An arginine in a loop of the target lay beneath several side chains of the starting binder, offering both a positive charge and a long, flat surface to pack against. The target was a stress-response A/B barrel domain-containing protein from Desulfovibrionaceae, and the binder a nanobody. Every structure here was modelled, and every reported effect on binding was a computed interface score, not the result of an experiment.

Target sequence: MLKHIVWWTLKDEAEGATGAENGRKMLEMLRGLEGRIPSLRSIDVSMEFLGSTTEPCQIILLSTHDDAEGLKAYAEHPEHMKCVEFIKKIVASRKAIDFIV

Starting binder: QVQLQESGGGLVQPGGSLRLSCAASGRISSILIASWFRQAPGKEREFVATANYSRGYTFYADSVQGRFTVSRDNAKNTVYLQMNSLKPEDTAVYYCAIIVLLESGEREWYWGQGTQVTVSS

Computed backbone of the complex, before any changes:
């Protein structure tokens, strides 16, 4: 099983909206992928962080996939690509970790 | 541990309606998400509709928006796809897929066997 973790910071303003407004839209778009992409086994997305957080982060995603082929199928899925097109316009930074368990 | 039984398919005239059922049996704590997919001959499986019960929202493919509705009967562990104003292009094998919360606390996908829907004059 492969775990995919991504975290982002957002532009202060983009697409005619604040970072907070864009973040909430991004959150709902990403959560809405669950159940629509078979290779996306599970997904959790959050904008709520504890004070113990050390990394600059405004949105985090954790997804699970069967393997690297499953992750690729998710990444290339048309519904995911719609999310990517919006995310590109509003994101300031992105980091990702992919690991096997 | 969990099995899905799909029913309600068949032959219908354009403009007609069908209601697909997907009954879950086995040891489950709850159905978190119910999704419907379809596959027409010679085409790849495509997304139709989903209901996310844990987060309280639904999504429909553009091709079915306004014509199809997802619903459920919690007492029967059954989810439904109501298909109205059917068109010949809706002809396909329809599959239900559910994400359940098992009594173990794990989340699992389960797929039905498929049911044929044919829209023909």
């Amino acid at each position: 099983m492969l775990k995919h973790i991504v975290w982002w910071t957002l532009k202060d303003e983009a697409e005619g909206a604040t970072g907070a407004e864009n973040g909430r839209k991004m959150l709902e778009m990403l959560r809405g992928l669950e159940g629509r992409i078979p290779s996306l086994r599970s997904i959790d997305v959050s904008m709520e962080f504890l004070g113990s957080t050390t990394e600059p982060c405004q949105i985090i995603l954790l997804s699970t996939h069967d393997d690297a082929e499953g992750l690729k199928a998710y990444a290339e899925h048309p519904e995911h690509m719609k999310c990517v097109e919006f995310i590109k316009k509003i994101v300031a930074s992105r980091k990702a970790i992919d690991f096997i368990v | 541990q969990v099995q899905l039984q799909e029913s309600g398919g068949g032959l219908v005239q354009p403009g007609g309606s069908l209601r697909l059922s997907c009954a879950a049996s086995g040891r489950i704590s709850s159905i978190l998400i119910a999704s419907w997919f379809r596959q027409a001959p010679g085409k790849e499986r495509e997304f139709v509709a989903t209901a996310n019960y844990s987060r309280g929202y639904t999504f429909y493919a553009d091709s079915v928006q306004g014509r199809f509705t997802v619903s459920r009967d919690n007492a029967k562990n059954t989810v439904y796809l109501q298909m109205n104003s059917l068109k010949p292009e809706d002809t396909a094998v329809y599959y239900c897929a559910i994400i359940v919360l098992l009594e173990s606390g794990e989340r699992e996908w389960y797929w039905g066997q498929g049911t044929q829907v044919t829209v023909s004059s």

Residues were numbered sequentially along each chain. The arginine was the target's Arg36, and in the starting model the binder's Phe37, Phe47, Thr50 and Phe59 all packed on it. Nearby, CDR1 supplied Ile33, packed on Glu34 and Gly35 of the target, and Ser35, whose side chain hydrogen-bonded to the backbone of Gly35. From CDR3, Arg107 formed salt bridges with Glu34 and Asp44, while Trp109 packed on Gly35 and Pro38. Each trial below was compared with the parent, the best design so far.

## Trial 1: Y57W

The change was in CDR2, where the parent's Tyr57 packed on the target's Gly32 and hydrogen-bonded through its side chain to the backbone of Arg31 and Gly32. Tryptophan kept an aromatic ring but was larger. The change was computed to be unfavorable, by a plain margin, and the parent stayed. The model gave no reliable placement for Trp57, so its contacts could not be read. The extra bulk may have fitted poorly in this setting.

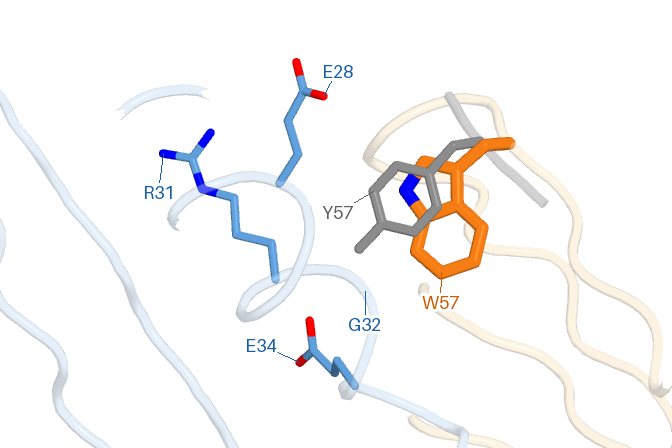
Close-up of Y57W, with the old side chain in gray, the new one in orange and the target's Glu28, Arg31, Gly32 and Glu34 in blue. Only one of the repeated predictions is pictured each time, with dashes for its possible hydrogen bonds; a bond that most other predictions lack is treated as absent in the text.

## Trial 2: S35L + F59Q

Two changes were made together. In CDR1, small, polar Ser35 held its hydrogen bond to the backbone of the target's Gly35; in CDR2, Phe59 packed on Gly32 and Arg36. Leucine brought bulk without polarity to the first position, and glutamine brought polarity without a ring to the second. The pair came out far behind in the prediction, and the parent was kept. Neither new side chain was placed with confidence. Leucine cannot make serine's hydrogen bond, a likely part of the loss, but the two effects could not be separated.

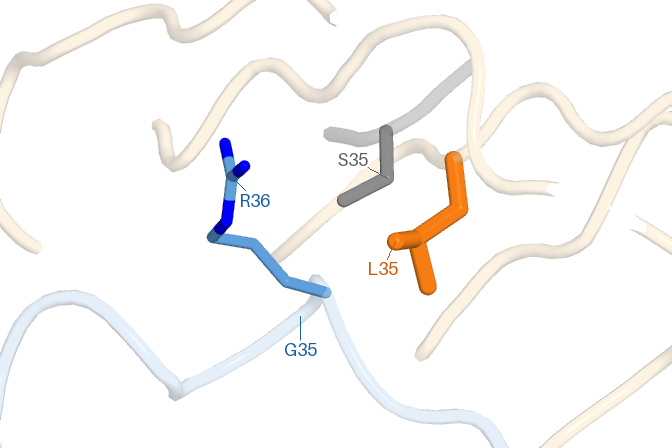
Close-up of S35L, with the target's Gly35 and Arg36.

## Trial 3: I31L

Ile31, in CDR1, had no lasting contact with the target. Leucine is a hydrophobic residue of the same size, branched differently. The modelled interface improved by a large margin, and I31L was carried forward into the new parent. Leu31 did not touch the target steadily either, so the contacts did not explain the gain. An indirect effect on the shape of the loop is possible, but nothing in the model established it.

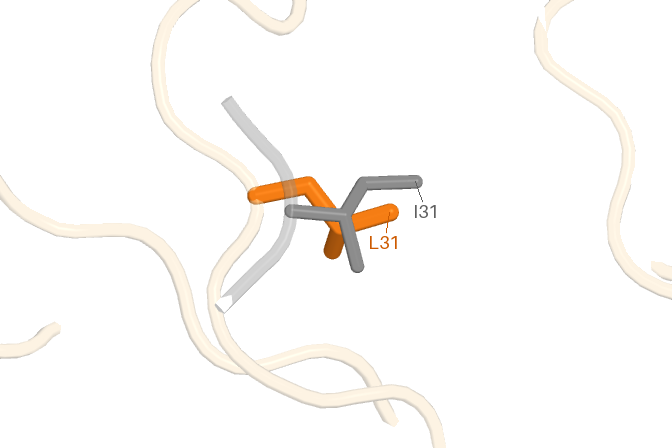
Close-up of I31L, where no target residue lies close enough to be drawn.

## Trial 4: F59G

In the new parent, Phe59 of CDR2 packed on the target's Arg36. Glycine removed the whole side chain. The score hardly moved: the variant was level with the parent, which was retained. Gly59 only brushed Arg36, and the neighboring Thr50 lost its packing on the same arginine. The remaining contacts apparently made up for this, so Phe59 looked less essential here than its ring might suggest.

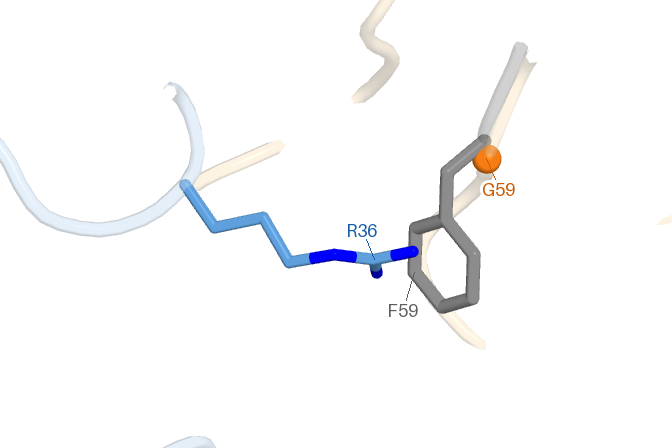
Close-up of F59G, with the target's Arg36.

## Trial 5: S35R

This trial returned to Ser35 of CDR1 and its hydrogen bond to the backbone of the target's Gly35. Arginine was polar too, but much longer, and it carried a positive charge. The change was inferior by the score, and heavily so; the parent stood. No dependable position emerged for Arg35. Since arginine can also hydrogen-bond, its size was a likelier problem than any lack of polarity.

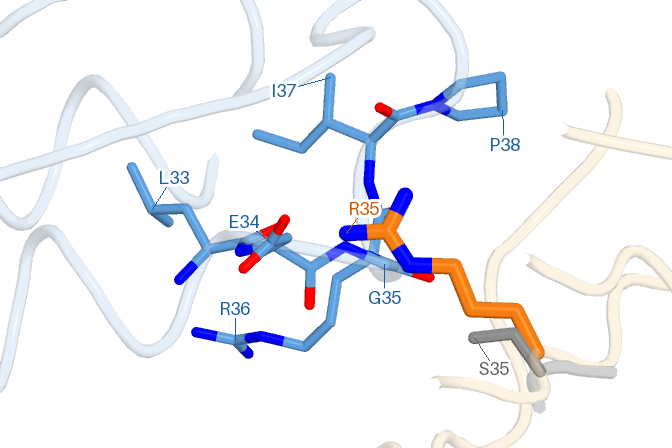
Close-up of S35R, laid onto the earlier design's pose, with the target's Glu34, Gly35, Arg36 and Pro38 among the residues drawn.

## Trial 6: Y57W + R107K

In this parent, Tyr57 of CDR2 made only light contact with the target's Arg31, Gly32 and Glu34. Arg107 of CDR3 formed salt bridges with Glu34 and Asp44 and packed on Ser42. Tryptophan enlarged the first side chain; lysine kept the positive charge of the second. Together they were computed to be strongly unfavorable, and neither was carried forward. The model was unsure where both new residues sat. The conserved charge at 107 made the bulk at 57 a natural suspect, though the pair alone could not prove it.

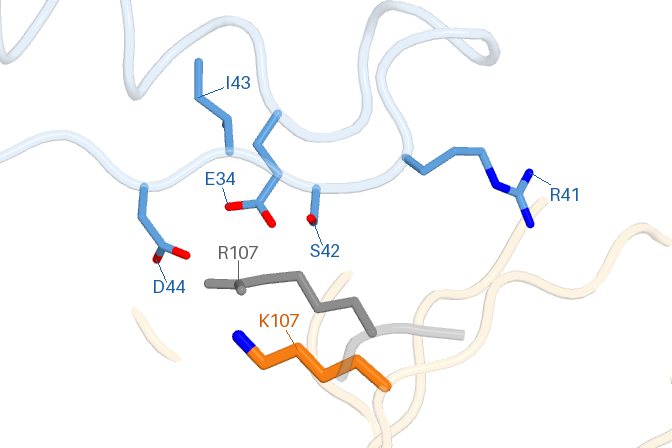
Close-up of R107K, laid onto the earlier design's pose, with the target's Glu34, Arg41, Ser42, Ile43 and Asp44.

## Trial 7: Y57D + R107K

The same two positions were changed again, from the same parent and with the same lysine, but Tyr57 now became aspartate, which is smaller and negatively charged. This pair came out ahead in the prediction by a plain margin, and both changes entered the new parent. Asp57 made no steady contact. Lys107 kept both salt bridges and the packing on Ser42, and added packing on Glu34 and a side-chain hydrogen bond to the backbone of Ile43. Phe59 regained its packing on Gly32, and the binder's Arg55 no longer sat close to the like-charged Arg31. Lysine evidently suited the acidic pair, but its share of the gain was not isolated.

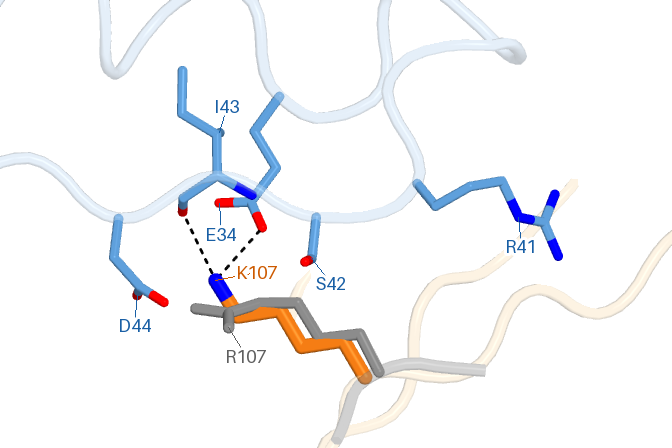
Close-up of R107K, with the target's Glu34, Arg41, Ser42, Ile43 and Asp44.

## Trial 8: T50N + D57W

Both changes fell in CDR2. The parent's Thr50 packed on the target's Arg36, while Asp57 had no steady partner. Asparagine was another small polar residue; tryptophan restored a large aromatic one. The modelled interface improved plainly, and both changes were carried forward. Trp57 now packed on Glu28, Arg31 and Gly32, whereas Asn50 lightly touched Glu34, Gly35 and Arg36. Arg55 lost a hydrogen bond to the backbone of Arg31 and again lay near its like charge. The new parent differed from the failed variant of trial 6 only in having Asn50 in place of Thr50, so the prediction for Trp57 and Lys107 together depended on residue 50. The contacts did not show why.

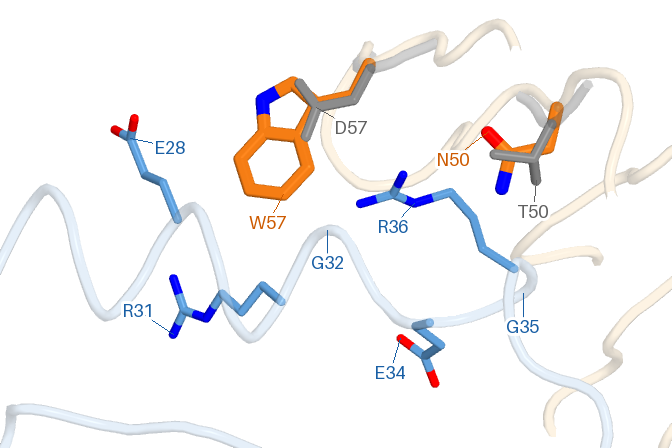
Close-up of T50N and D57W, with the target's Glu28, Arg31, Gly32, Glu34, Gly35 and Arg36.

## Trial 9: I33R + S35W

Two CDR1 residues changed. Ile33 packed on the target's Glu34 and Gly35, and Ser35 hydrogen-bonded to the backbone of Gly35. The replacements were a long, charged arginine and a bulky tryptophan. The pair was inferior by a wide margin in the score, leaving the parent in place. Neither residue had a trustworthy placement. Two much larger side chains probably crowded the area around Gly35, but their separate costs stayed unknown.

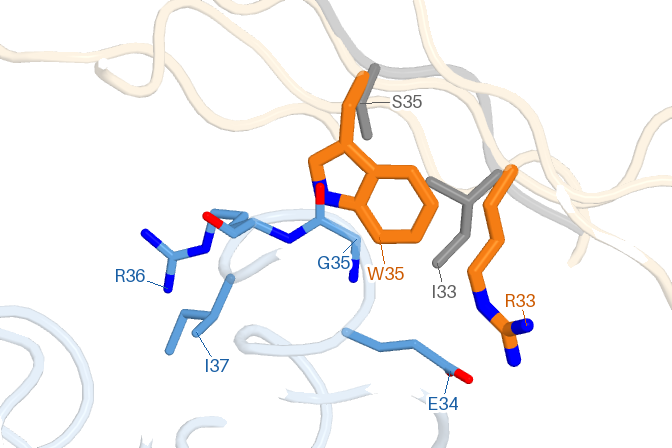
Close-up of I33R and S35W, laid onto the earlier design's pose, with the target's Glu34, Gly35, Arg36 and Ile37.

## Trial 10: S35Y + F59Y

Ser35 again supplied the hydrogen bond to the backbone of the target's Gly35, and Phe59 packed on Gly32 and Arg36. Both became tyrosine, a large step at 35 but only an added hydroxyl at 59. The result was computed to be far less favorable, and the parent was unchanged. The new tyrosines could not be located with confidence. The greater increase in size was at 35, which made crowding there a plausible cause, not a demonstrated one.

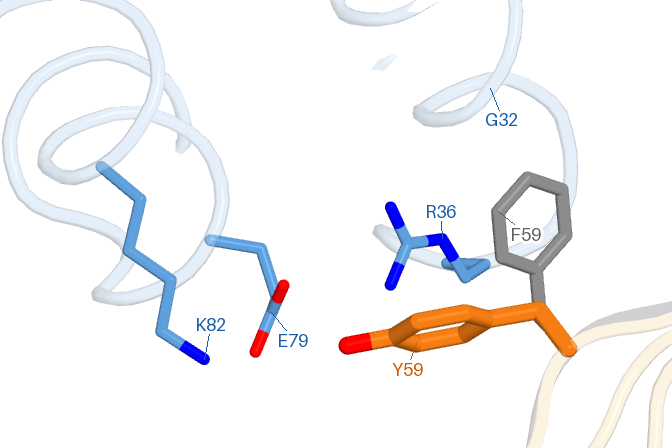
Close-up of F59Y, laid onto the earlier design's pose, with the target's Gly32, Arg36, Glu79 and Lys82.

## Trial 11: I33R + R55S

Ile33 of CDR1 packed on the target's Glu34 and Gly35. Arg55 of CDR2 packed on Arg31 despite their matching charges. Arginine replaced the first and short, neutral serine the second, so the like-charge pairing was removed. Even so, the modelled interface deteriorated badly, and the parent remained. The prediction fixed neither side chain. Arg33 may have sacrificed hydrophobic packing, but the paired changes left the blame unassigned.

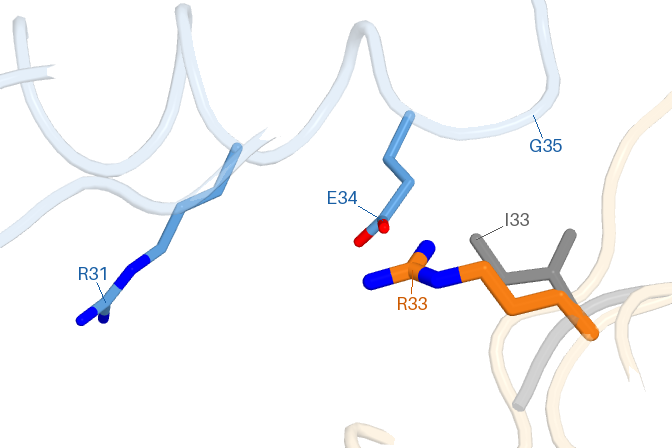
Close-up of I33R, laid onto the earlier design's pose, with the target's Arg31, Glu34 and Gly35.

## Trial 12: S35L

Here leucine replaced Ser35 alone, putting at stake the hydrogen bond to the backbone of the target's Gly35. The change fell far behind in the prediction, and Ser35 was kept. This time the contacts could be read. Leu35 packed on Gly35, but the whole binder shifted: Ile33 lost its packing on Gly35, and Phe37 its packing on Arg36 and Pro38. Asn50 gained hydrogen bonds to the backbone of Gly32 and Glu34, and Asn52 gained one to Glu34, without rescuing the score. Leucine's bulk probably forced the shift.

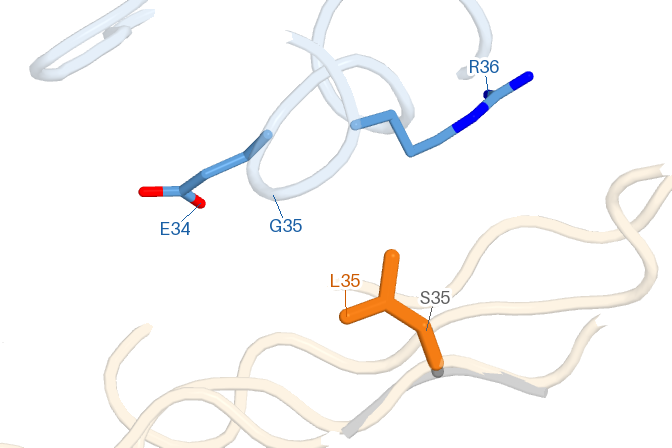
Close-up of S35L, with the old binder laid onto the new pose and the target's Glu34, Gly35 and Arg36.

## Trial 13: W109L

Trp109 of CDR3 packed on the target's Gly35, Ile37, Pro38 and Arg41, and hydrogen-bonded to the backbone of Arg41. Leucine was hydrophobic but smaller, with no ring. It was computed to be much worse, so Trp109 stayed. Leu109 just grazed Leu40 and Arg41. Ile33 also lost its packing on Gly35, and Lys107 its packing on Glu34 and Ser42. Leucine was probably too small to cover the surface that tryptophan had covered.

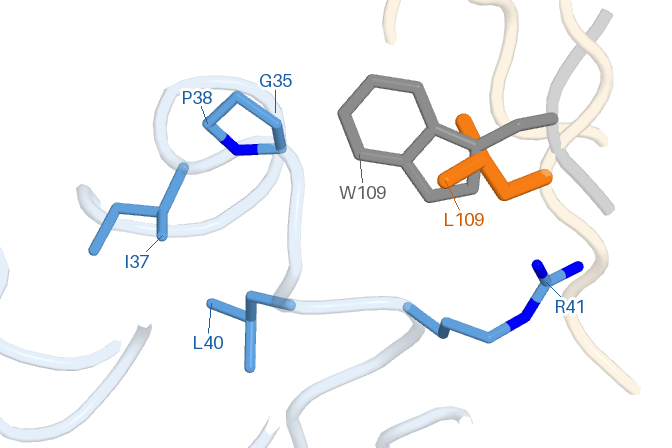
Close-up of W109L, with the target's Gly35, Ile37, Pro38, Leu40 and Arg41.

## Trial 14: S35K + F59W

Lysine replaced Ser35, the hydrogen-bonding partner of the target's Gly35 backbone, and tryptophan replaced Phe59, which packed on Gly32 and Arg36. The first change added length and charge, the second a larger ring. The pair was strongly inferior by the score, and the parent held. No confident position was found for either residue. Lysine's length at 35 fitted the earlier pattern of crowding, although Trp59 may have contributed.

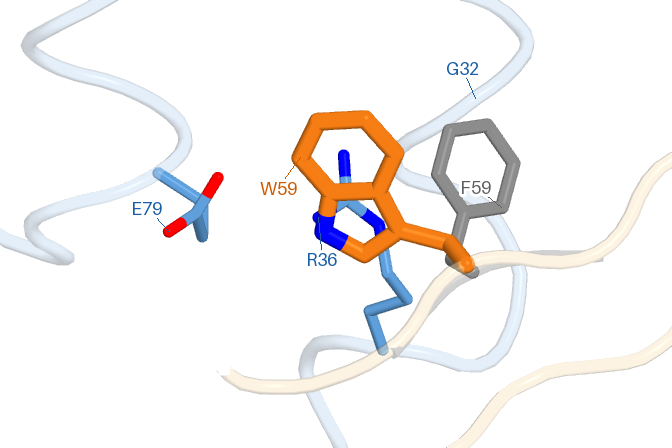
Close-up of F59W, laid onto the earlier design's pose, with the target's Gly32, Arg36 and Glu79.

## Trial 15: W57S + K107Y

Trp57 packed on the target's Glu28, Arg31 and Gly32. Lys107 held salt bridges with Glu34 and Asp44, packed on Glu34 and Ser42, and hydrogen-bonded to the backbone of Ile43. Serine cut the first side chain short; tyrosine removed the charge from the second. The modelled interface deteriorated greatly, and neither change was kept. Ser57 had no steady contact, and Tyr107 kept only a hydrogen bond to Glu34 and packing on Ser42. Arg55 gained a salt bridge with Glu34. Neutral tyrosine could not replace lysine's ion pairs, a likely part of the loss.

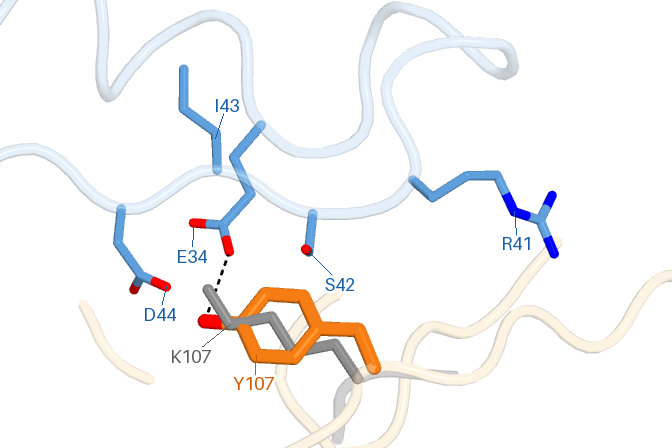
Close-up of K107Y, with the target's Glu34, Arg41, Ser42, Ile43 and Asp44.

## Trial 16: R55Y + F59T

Arg55 packed on the target's Arg31, close to its like charge, and Phe59 packed on Gly32 and Arg36. Tyrosine removed the first charge, and threonine removed the ring at the second position. The pair came out behind in the prediction, plainly but not drastically, and the parent was retained. Tyr55 packed on Arg31 and hydrogen-bonded to it; Thr59 hydrogen-bonded to Arg36. Trp57, however, lost its packing on Glu28. The new hydrogen bonds perhaps did not repay the lost packing, but the contributions remained mixed.

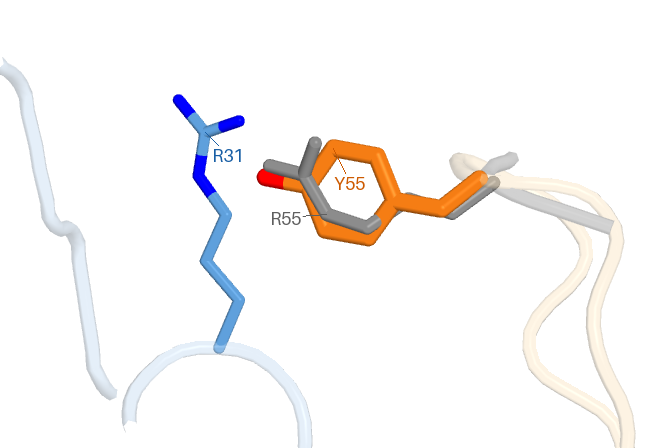
Close-up of R55Y, with the target's Arg31.

## Trial 17: W57Y + K107R

Trp57 packed on the target's Glu28, Arg31 and Gly32, while Lys107 combined its two salt bridges with packing on Glu34 and Ser42 and the hydrogen bond to the backbone of Ile43. Tyrosine was a smaller aromatic, and arginine preserved the positive charge. Together they were computed to be plainly unfavorable, and the parent was kept. Tyr57 merely skimmed Arg31 and Gly32. Arg107 retained both salt bridges and the Ser42 packing but lost the rest, and Trp109 lost its packing on Ile37. Tyrosine's smaller surface may explain part of the deficit; charge alone did not secure the contacts made by lysine.

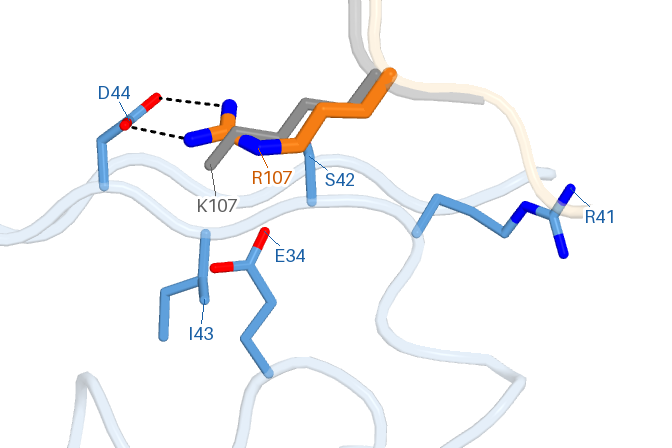
Close-up of K107R, with the target's Glu34, Arg41, Ser42, Ile43 and Asp44.

## Final design

The best design was the parent established in trial 8, carrying I31L + T50N + Y57W + R107K relative to the start. It was predicted to be far superior to the starting binder, with a confidently modelled interface.

Final binder: QVQLQESGGGLVQPGGSLRLSCAASGRISSLLIASWFRQAPGKEREFVANANYSRGWTFYADSVQGRFTVSRDNAKNTVYLQMNSLKPEDTAVYYCAIIVLLESGEKEWYWGQGTQVTVSS

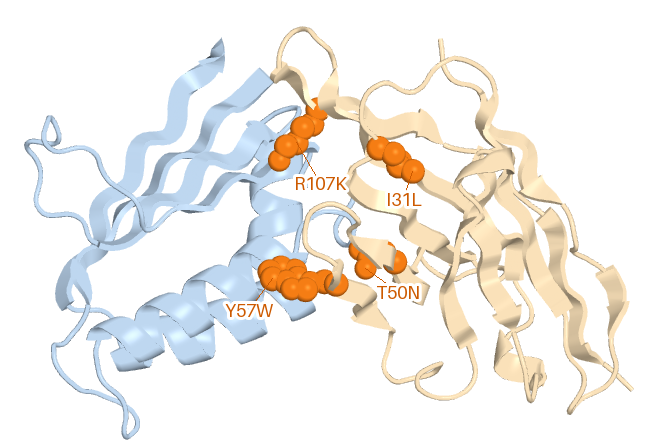
The whole final complex, with the target in pale blue, the binder in pale orange and the side chains that differ from the start as orange spheres.

## What this target wants from a binder

The predictions favored a small, polar residue at binder position 35, where serine could hydrogen-bond to the backbone of the target's Gly35. Every larger replacement fell far behind, and leucine did so even alone. Position 109 favored a broad aromatic: tryptophan covered Gly35, Ile37, Pro38 and Arg41, and leucine alone could not replace it.

At 107, a positive charge suited Glu34 and Asp44. Lysine made more contacts than arginine, though its benefit was never tested alone. Tryptophan at 57 was favored with Asn50 and Lys107, packing on Glu28, Arg31 and Gly32; with Thr50 it fared poorly, so positions 50 and 57 are best chosen together. Leucine at 31 was strongly favored without touching the target.

Hydrophobic Ile33 is worth keeping beside Glu34 and Gly35, since both designs with arginine there did badly, albeit alongside other changes. Phe37 and Phe47, packed on Arg36, and Trp111, on Pro38, were never varied. Phe59 was more negotiable: glycine alone matched it, while its other replacements were tested only in pairs. Arg55 packed on Arg31 despite the like charges, and neither paired replacement helped. Above all, the predictions advise against bulk at 35, loss of the ring at 109 and, more tentatively, loss of positive charge at 107.